Mutating a nanobody against TsaE

The starting design is a 118-residue nanobody modelled against TsaE, a tRNA threonylcarbamoyladenosine biosynthesis protein from Alphaproteobacteria. All structures and outcomes here are computed predictions, untested by experiment.

Target sequence: MSKTVTVSDQTGTEALAARLAAIAKPGDVILMHGTLGMGKSAFCRAFIRAVADNPHEEVPSPTFTLVQIYELDRLPVWHFDLYRLSDPEEIHELDIEDAFADAVSLIEWPDRLEYLTPENRLDIHIEPGSTPDGRVFILEPSGDDWVTRIDQLAGEGV

Starting nanobody: QVKLEESGGGLVQAGGSLRLSCAASGRTISTFTMGWFRQTPGKERELVAAISGGGGITHYADSVKGRFTISRDNAKSTVYLQMNSLKPEDTAVYYCAAYDEDEEEEYWGPGTQVTVSS

Numbering is sequential along each chain, and residues belong to the nanobody unless marked as the target's. Thr33 in CDR1, framework residues Phe37 and Leu47, and Ala97 and Tyr99 in CDR3 surround target Phe64. CDR2 lies against target Glu58, Pro60 and Thr65, while an acidic stretch of CDR3 reaches target Arg45 and Arg84. Each round mutates the template, meaning the best design so far.

Problem 1. Gly55 in CDR2 only grazes target Glu58. What does Gly55Tyr do?

Solution. It underperforms badly in silico and is dropped. Tyrosine rests against target Glu58, but Gly54 and Gly56 lose their backbone hydrogen bonds to that residue. The loop may need glycine's small size or flexibility to wrap around the carboxylate.

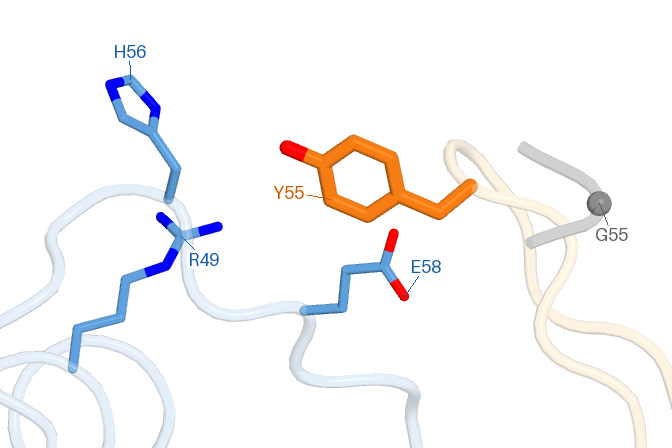
Gly55Tyr near target Arg49, His56 and Glu58, with the old binder laid onto the new pose (old side chain gray, new orange, target blue). The close-ups each come from a single predicted structure, whose polar contacts are dashed; only those that persist from model to model count as bonds in the text.

Problem 2. Ser52 in CDR2 hydrogen-bonds to target Glu58 and touches target Pro60. Glu101 in CDR3 contacts target Ser41 and Ser61 and forms a salt bridge with target Arg45. How do Ser52Lys and Glu101Asp fare together?

Solution. The pair comes out far behind in the prediction, so the template stays. The variant cannot be placed reliably on the target, and this round alone cannot assign the blame.

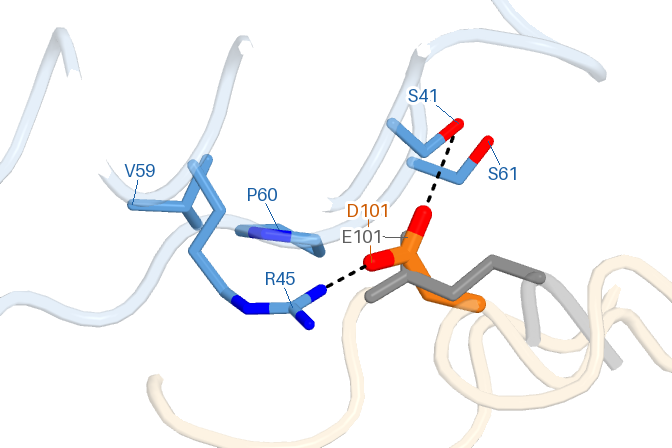
Glu101Asp with target Ser41, Arg45 and Ser61.

Problem 3. What about Glu101Asp alone, shortening the side chain that meets target Ser41, Arg45 and Ser61?

Solution. The prediction is about level, and Glu101 remains. Aspartate keeps the salt bridge to target Arg45 and the hydrogen bond to the backbone of target Ser61, giving up contact with target Ser41. This points to Ser52Lys as the likely trouble in round 2, perhaps through crowding.

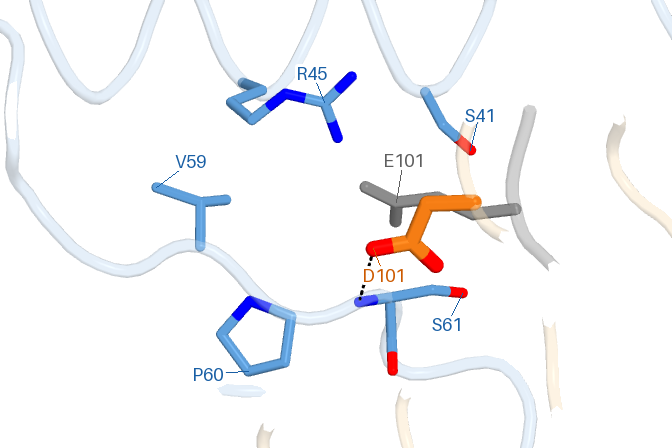
Glu101Asp beside target Ser41, Arg45, Pro60 and Ser61.

Problem 4. Glu106 in CDR3 forms a salt bridge with target Arg84. What follows from Glu106Ser?

Solution. The mutation is expected to hurt and is set aside. Serine finds no lasting partner, probably being too short and lacking the charge to hold target Arg84. Trp108 now leans on that arginine, apparently without making up the loss.

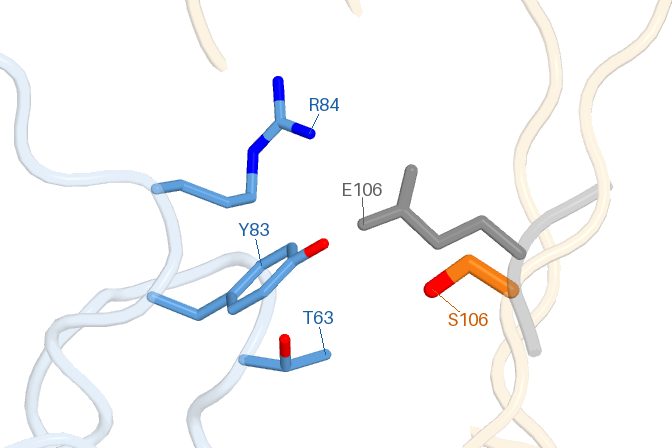
Glu106Ser with target Thr63, Tyr83 and Arg84.

Problem 5. Met34 in CDR1 makes only glancing contact with target Phe64. How does Met34Trp compare?

Solution. It roughly ties in silico, leaving the template unchanged. Tryptophan hardly reaches target Phe64 either, which suggests that this side chain contributes little to the interface.

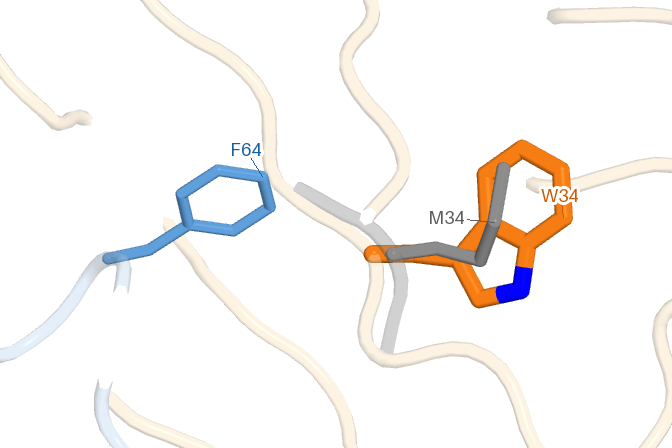
Met34Trp with target Phe64.

Problem 6. Ala97, at the base of CDR3, sits against target Phe64. What is the effect of Ala97Phe?

Solution. This variant comes out behind in the prediction, and alanine stays. The new ring meets target Phe64, as does Glu106, but Thr33 and Leu47 lose touch with it. The added bulk probably disturbs a pocket that already fits.

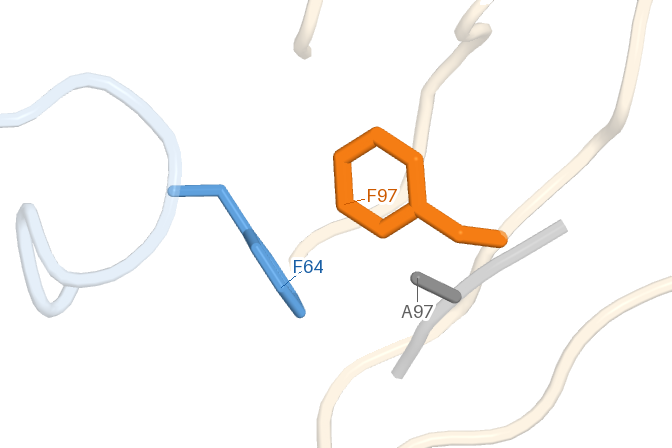
Ala97Phe with target Phe64.

Problem 7. Gly54 in CDR2 hydrogen-bonds through its backbone to target Glu58. What does Gly54Ser change?

Solution. It outperforms the template in silico and replaces it. Serine keeps the backbone bond and also offers its hydroxyl to target Glu58. A small donor suits a carboxylate, which plausibly outweighs the loss of Gly56's backbone bond.

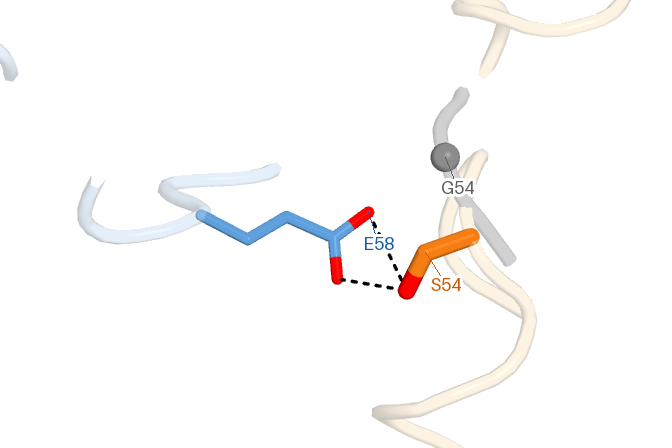
Gly54Ser with target Glu58.

Problem 8. Glu101 pairs with target Arg45 and touches target Ser41 and Ser61. Glu104, also in CDR3, lies on target Leu36 and hydrogen-bonds to the backbone of target Gly37. What happens with Glu101Tyr plus Glu104Asp?

Solution. Together they are expected to help, and both enter the template. Tyr101 lies against target Ser41, Pro60 and Ser61 and hydrogen-bonds to target His79 and Glu108, both in strands. Asp102 pairs with target Arg45, and Thr33 gains a bond to the backbone of target Ser61. Asp104 repeats its predecessor's contacts. The new reach into the strands may explain the gain, but this round does not separate the mutations.

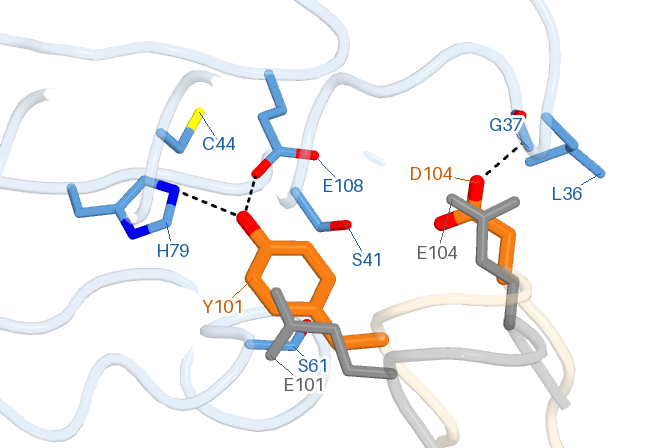
Glu101Tyr and Glu104Asp with target Leu36, Gly37, Ser41, His79 and Glu108.

Problem 9. Glu106 still pairs with target Arg84. How does the charge reversal Glu106Arg turn out?

Solution. The prediction puts it far behind, and it is discarded. Arginine forms a salt bridge with target Asp81, hydrogen-bonds to target Thr63 and touches target Tyr83. However, the bridge to target Arg84 disappears, and Tyr101 lets go of target His79. The new contacts seem to be worth less than those they displace.

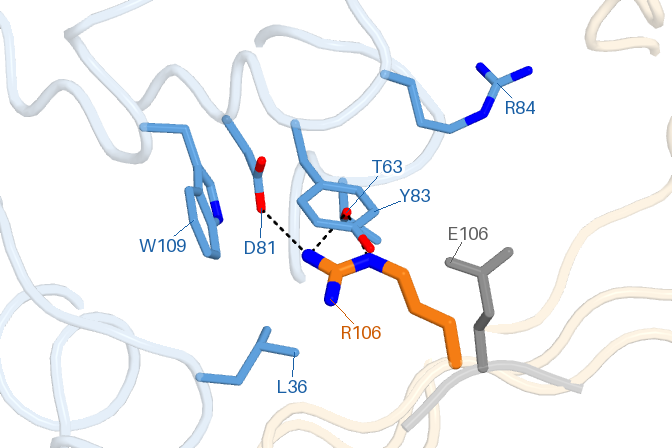
Glu106Arg with target Thr63, Asp81, Tyr83 and Arg84.

Problem 10. In CDR3, Asp102 forms a salt bridge with target Arg45, while Asp104 meets target Leu36 and Gly37. What comes of Asp102Ala with Asp104Trp?

Solution. The combination underperforms severely in silico, and neither mutation is kept. No dependable binding arrangement emerges, so contacts cannot explain the result. Lost charge, added bulk or both could be responsible.

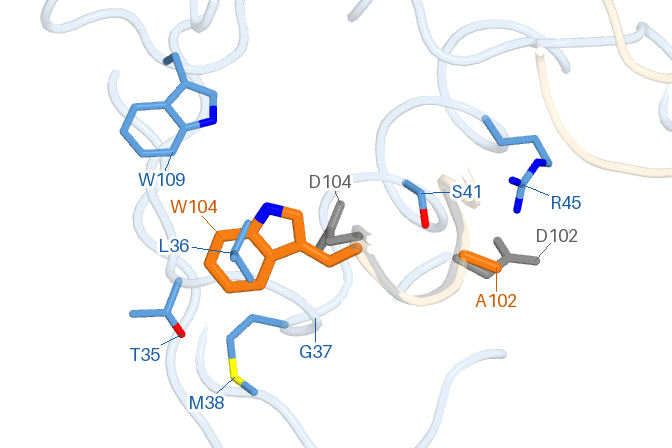
Asp102Ala and Asp104Trp laid onto the earlier design's pose, with target Leu36, Gly37, Ser41 and Arg45.

Problem 11. Tyr99 in CDR3 lies along target Ser61, Thr63 and Phe64. Where does Tyr99His land?

Solution. It comes out ahead in the prediction and becomes the template. Histidine retains those contacts and adds a hydrogen bond to target Ser61, probably because its smaller ring puts a nitrogen within reach. Elsewhere, Glu106 settles against target Phe64, while Asp104 loses its bond to target Gly37.

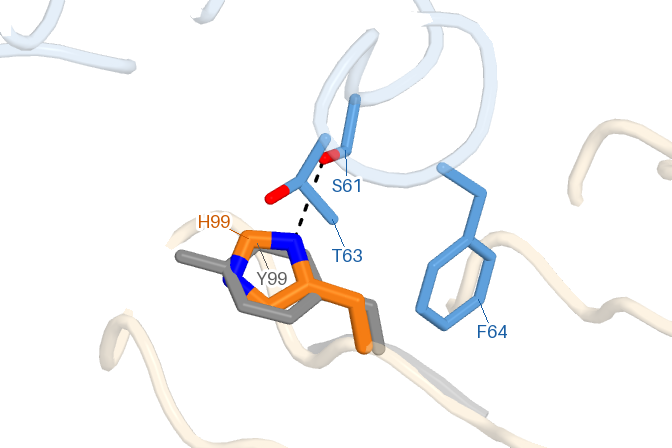
Tyr99His with target Ser61, Thr63 and Phe64.

Problem 12. Tyr101 hydrogen-bonds to target His79 and Glu108, and Asp104 touches target Leu36. With His99 present, what do the reversions Tyr101Glu and Asp104Glu do?

Solution. They are expected to hurt greatly, so the template stands. Glu101 regains target Arg45, and Glu104 bonds to target Gly37. But the links to the target's strands vanish, and Thr33 and His99 lose their hydrogen bonds to target Ser61. That network appears to matter more than the restored salt bridge.

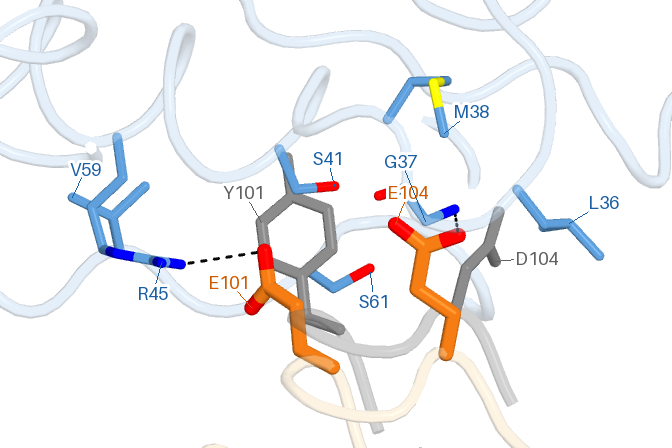
Tyr101Glu and Asp104Glu with target Leu36, Gly37, Arg45 and Ser61.

Problem 13. Tyr101 fits among target Ser41, Ser61, His79 and Glu108. How does Tyr101Pro perform?

Solution. In silico it underperforms by a wide margin and is not adopted. Proline merely brushes target Ser41 and Arg45, and neighbouring Asp102 loses a hydrogen bond it makes to target Ser41 in the template. Proline lacks tyrosine's reach and may also distort the loop.

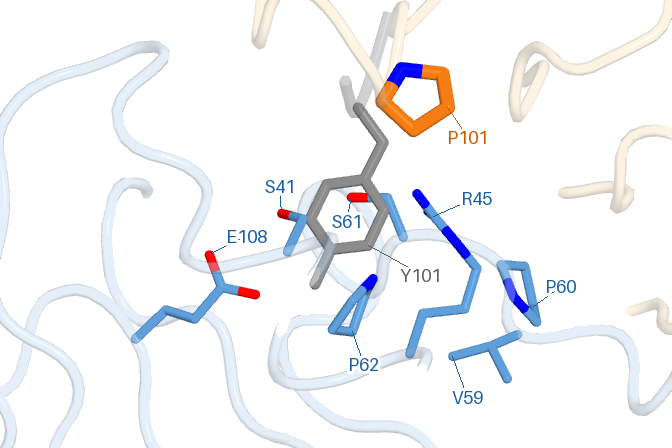
Tyr101Pro with target Ser41, Arg45, Ser61 and Glu108.

Problem 14. Tyr101His puts a different polar ring in place of the one bonded to target His79 and Glu108. What is the result?

Solution. Histidine comes out far behind in the prediction, and tyrosine stays. It contacts only target Ser61, and Asp102 again loses its bond to target Ser41. The position seems to need tyrosine's length and terminal hydroxyl to reach the strands.

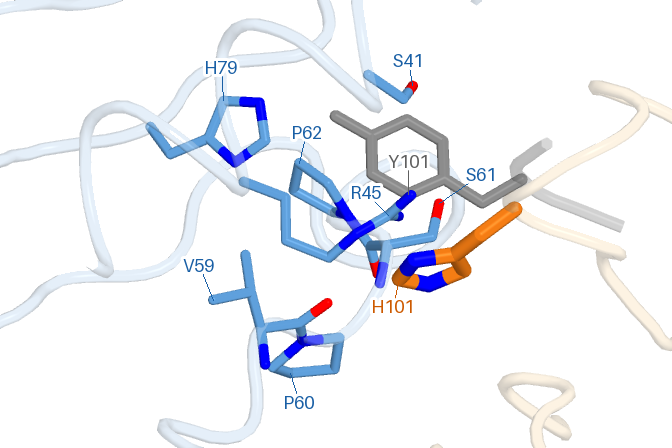
Tyr101His with target Ser41, Arg45, Ser61 and His79.

Problem 15. Ser54 holds target Glu58 through both backbone and side chain. How does Ser54Glu fare?

Solution. It is expected to hurt, so serine is retained. Glutamate touches target Glu58 and keeps the backbone bond, but the side-chain bond is gone, and Ile57 leaves target Pro60. Replacing a donor with a negative charge beside another carboxylate is the likely cost.

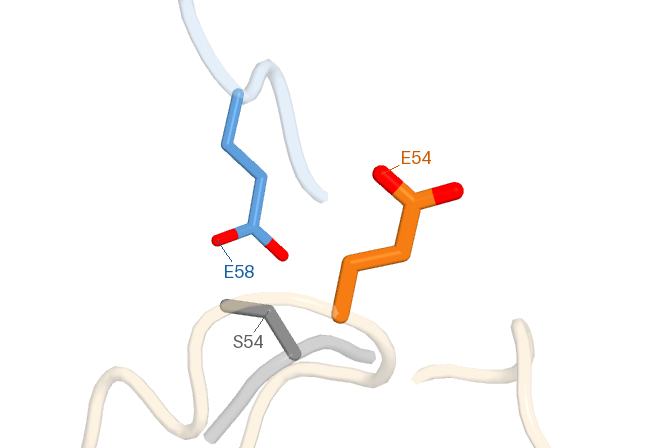
Ser54Glu with target Glu58.

Problem 16. Asp102 hydrogen-bonds to target Ser41 and pairs with target Arg45, both in a helix. What does Asp102Leu bring?

Solution. The variant underperforms heavily in silico and is dropped. Leucine touches both residues but can supply neither a hydrogen bond nor a salt bridge. This polar patch appears to need more than surface contact, which may also partly explain round 10.

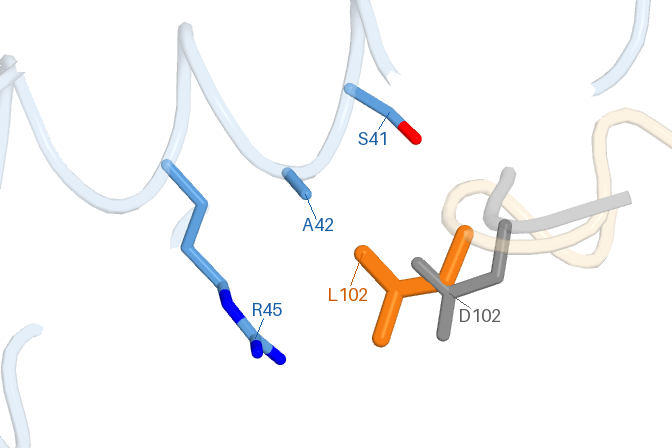
Asp102Leu with target Ser41, Ala42 and Arg45.

The best design overall is the template from round 11, carrying Gly54Ser, Tyr99His, Glu101Tyr and Glu104Asp. It comes out far ahead of the starting design in the prediction, with a confidently modelled interface.

Final nanobody: QVKLEESGGGLVQAGGSLRLSCAASGRTISTFTMGWFRQTPGKERELVAAISGSGGITHYADSVKGRFTISRDNAKSTVYLQMNSLKPEDTAVYYCAAHDYDEDEEYWGPGTQVTVSS

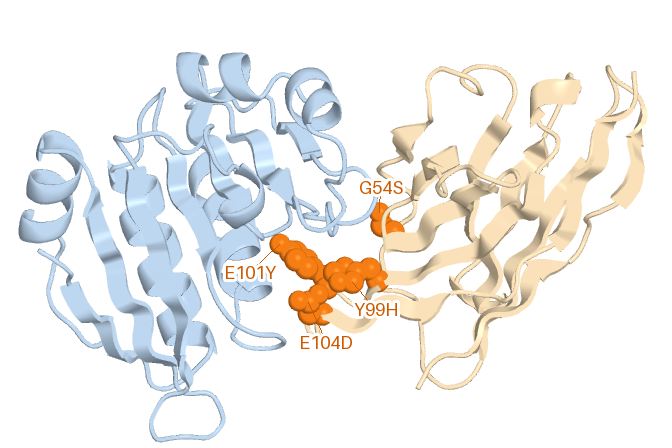
The final complex, with the target pale blue, the nanobody pale orange and side chains that differ from the start as orange spheres.

The predictions favor a binder that cups target Phe64 with Thr33, Phe37, Leu47 and a small Ala97, joined by a His99 that also hydrogen-bonds to target Ser61. Around target Glu58 they favor a compact CDR2 rich in hydrogen-bond donors, with serine at 54, glycine at 55 and probably serine at 52. In CDR3 they favor tyrosine at 101 to reach target His79 and Glu108, and acids at 102 and 106 to meet target Arg45 and Arg84. Aspartate at 104 fits, though its own contribution is unresolved.

The changes to avoid, by these predictions, are bulky rings at 55 or 97, an acid at 54, shorter or acidic substitutes for Tyr101, and loss of the negative charge at 102 or 106.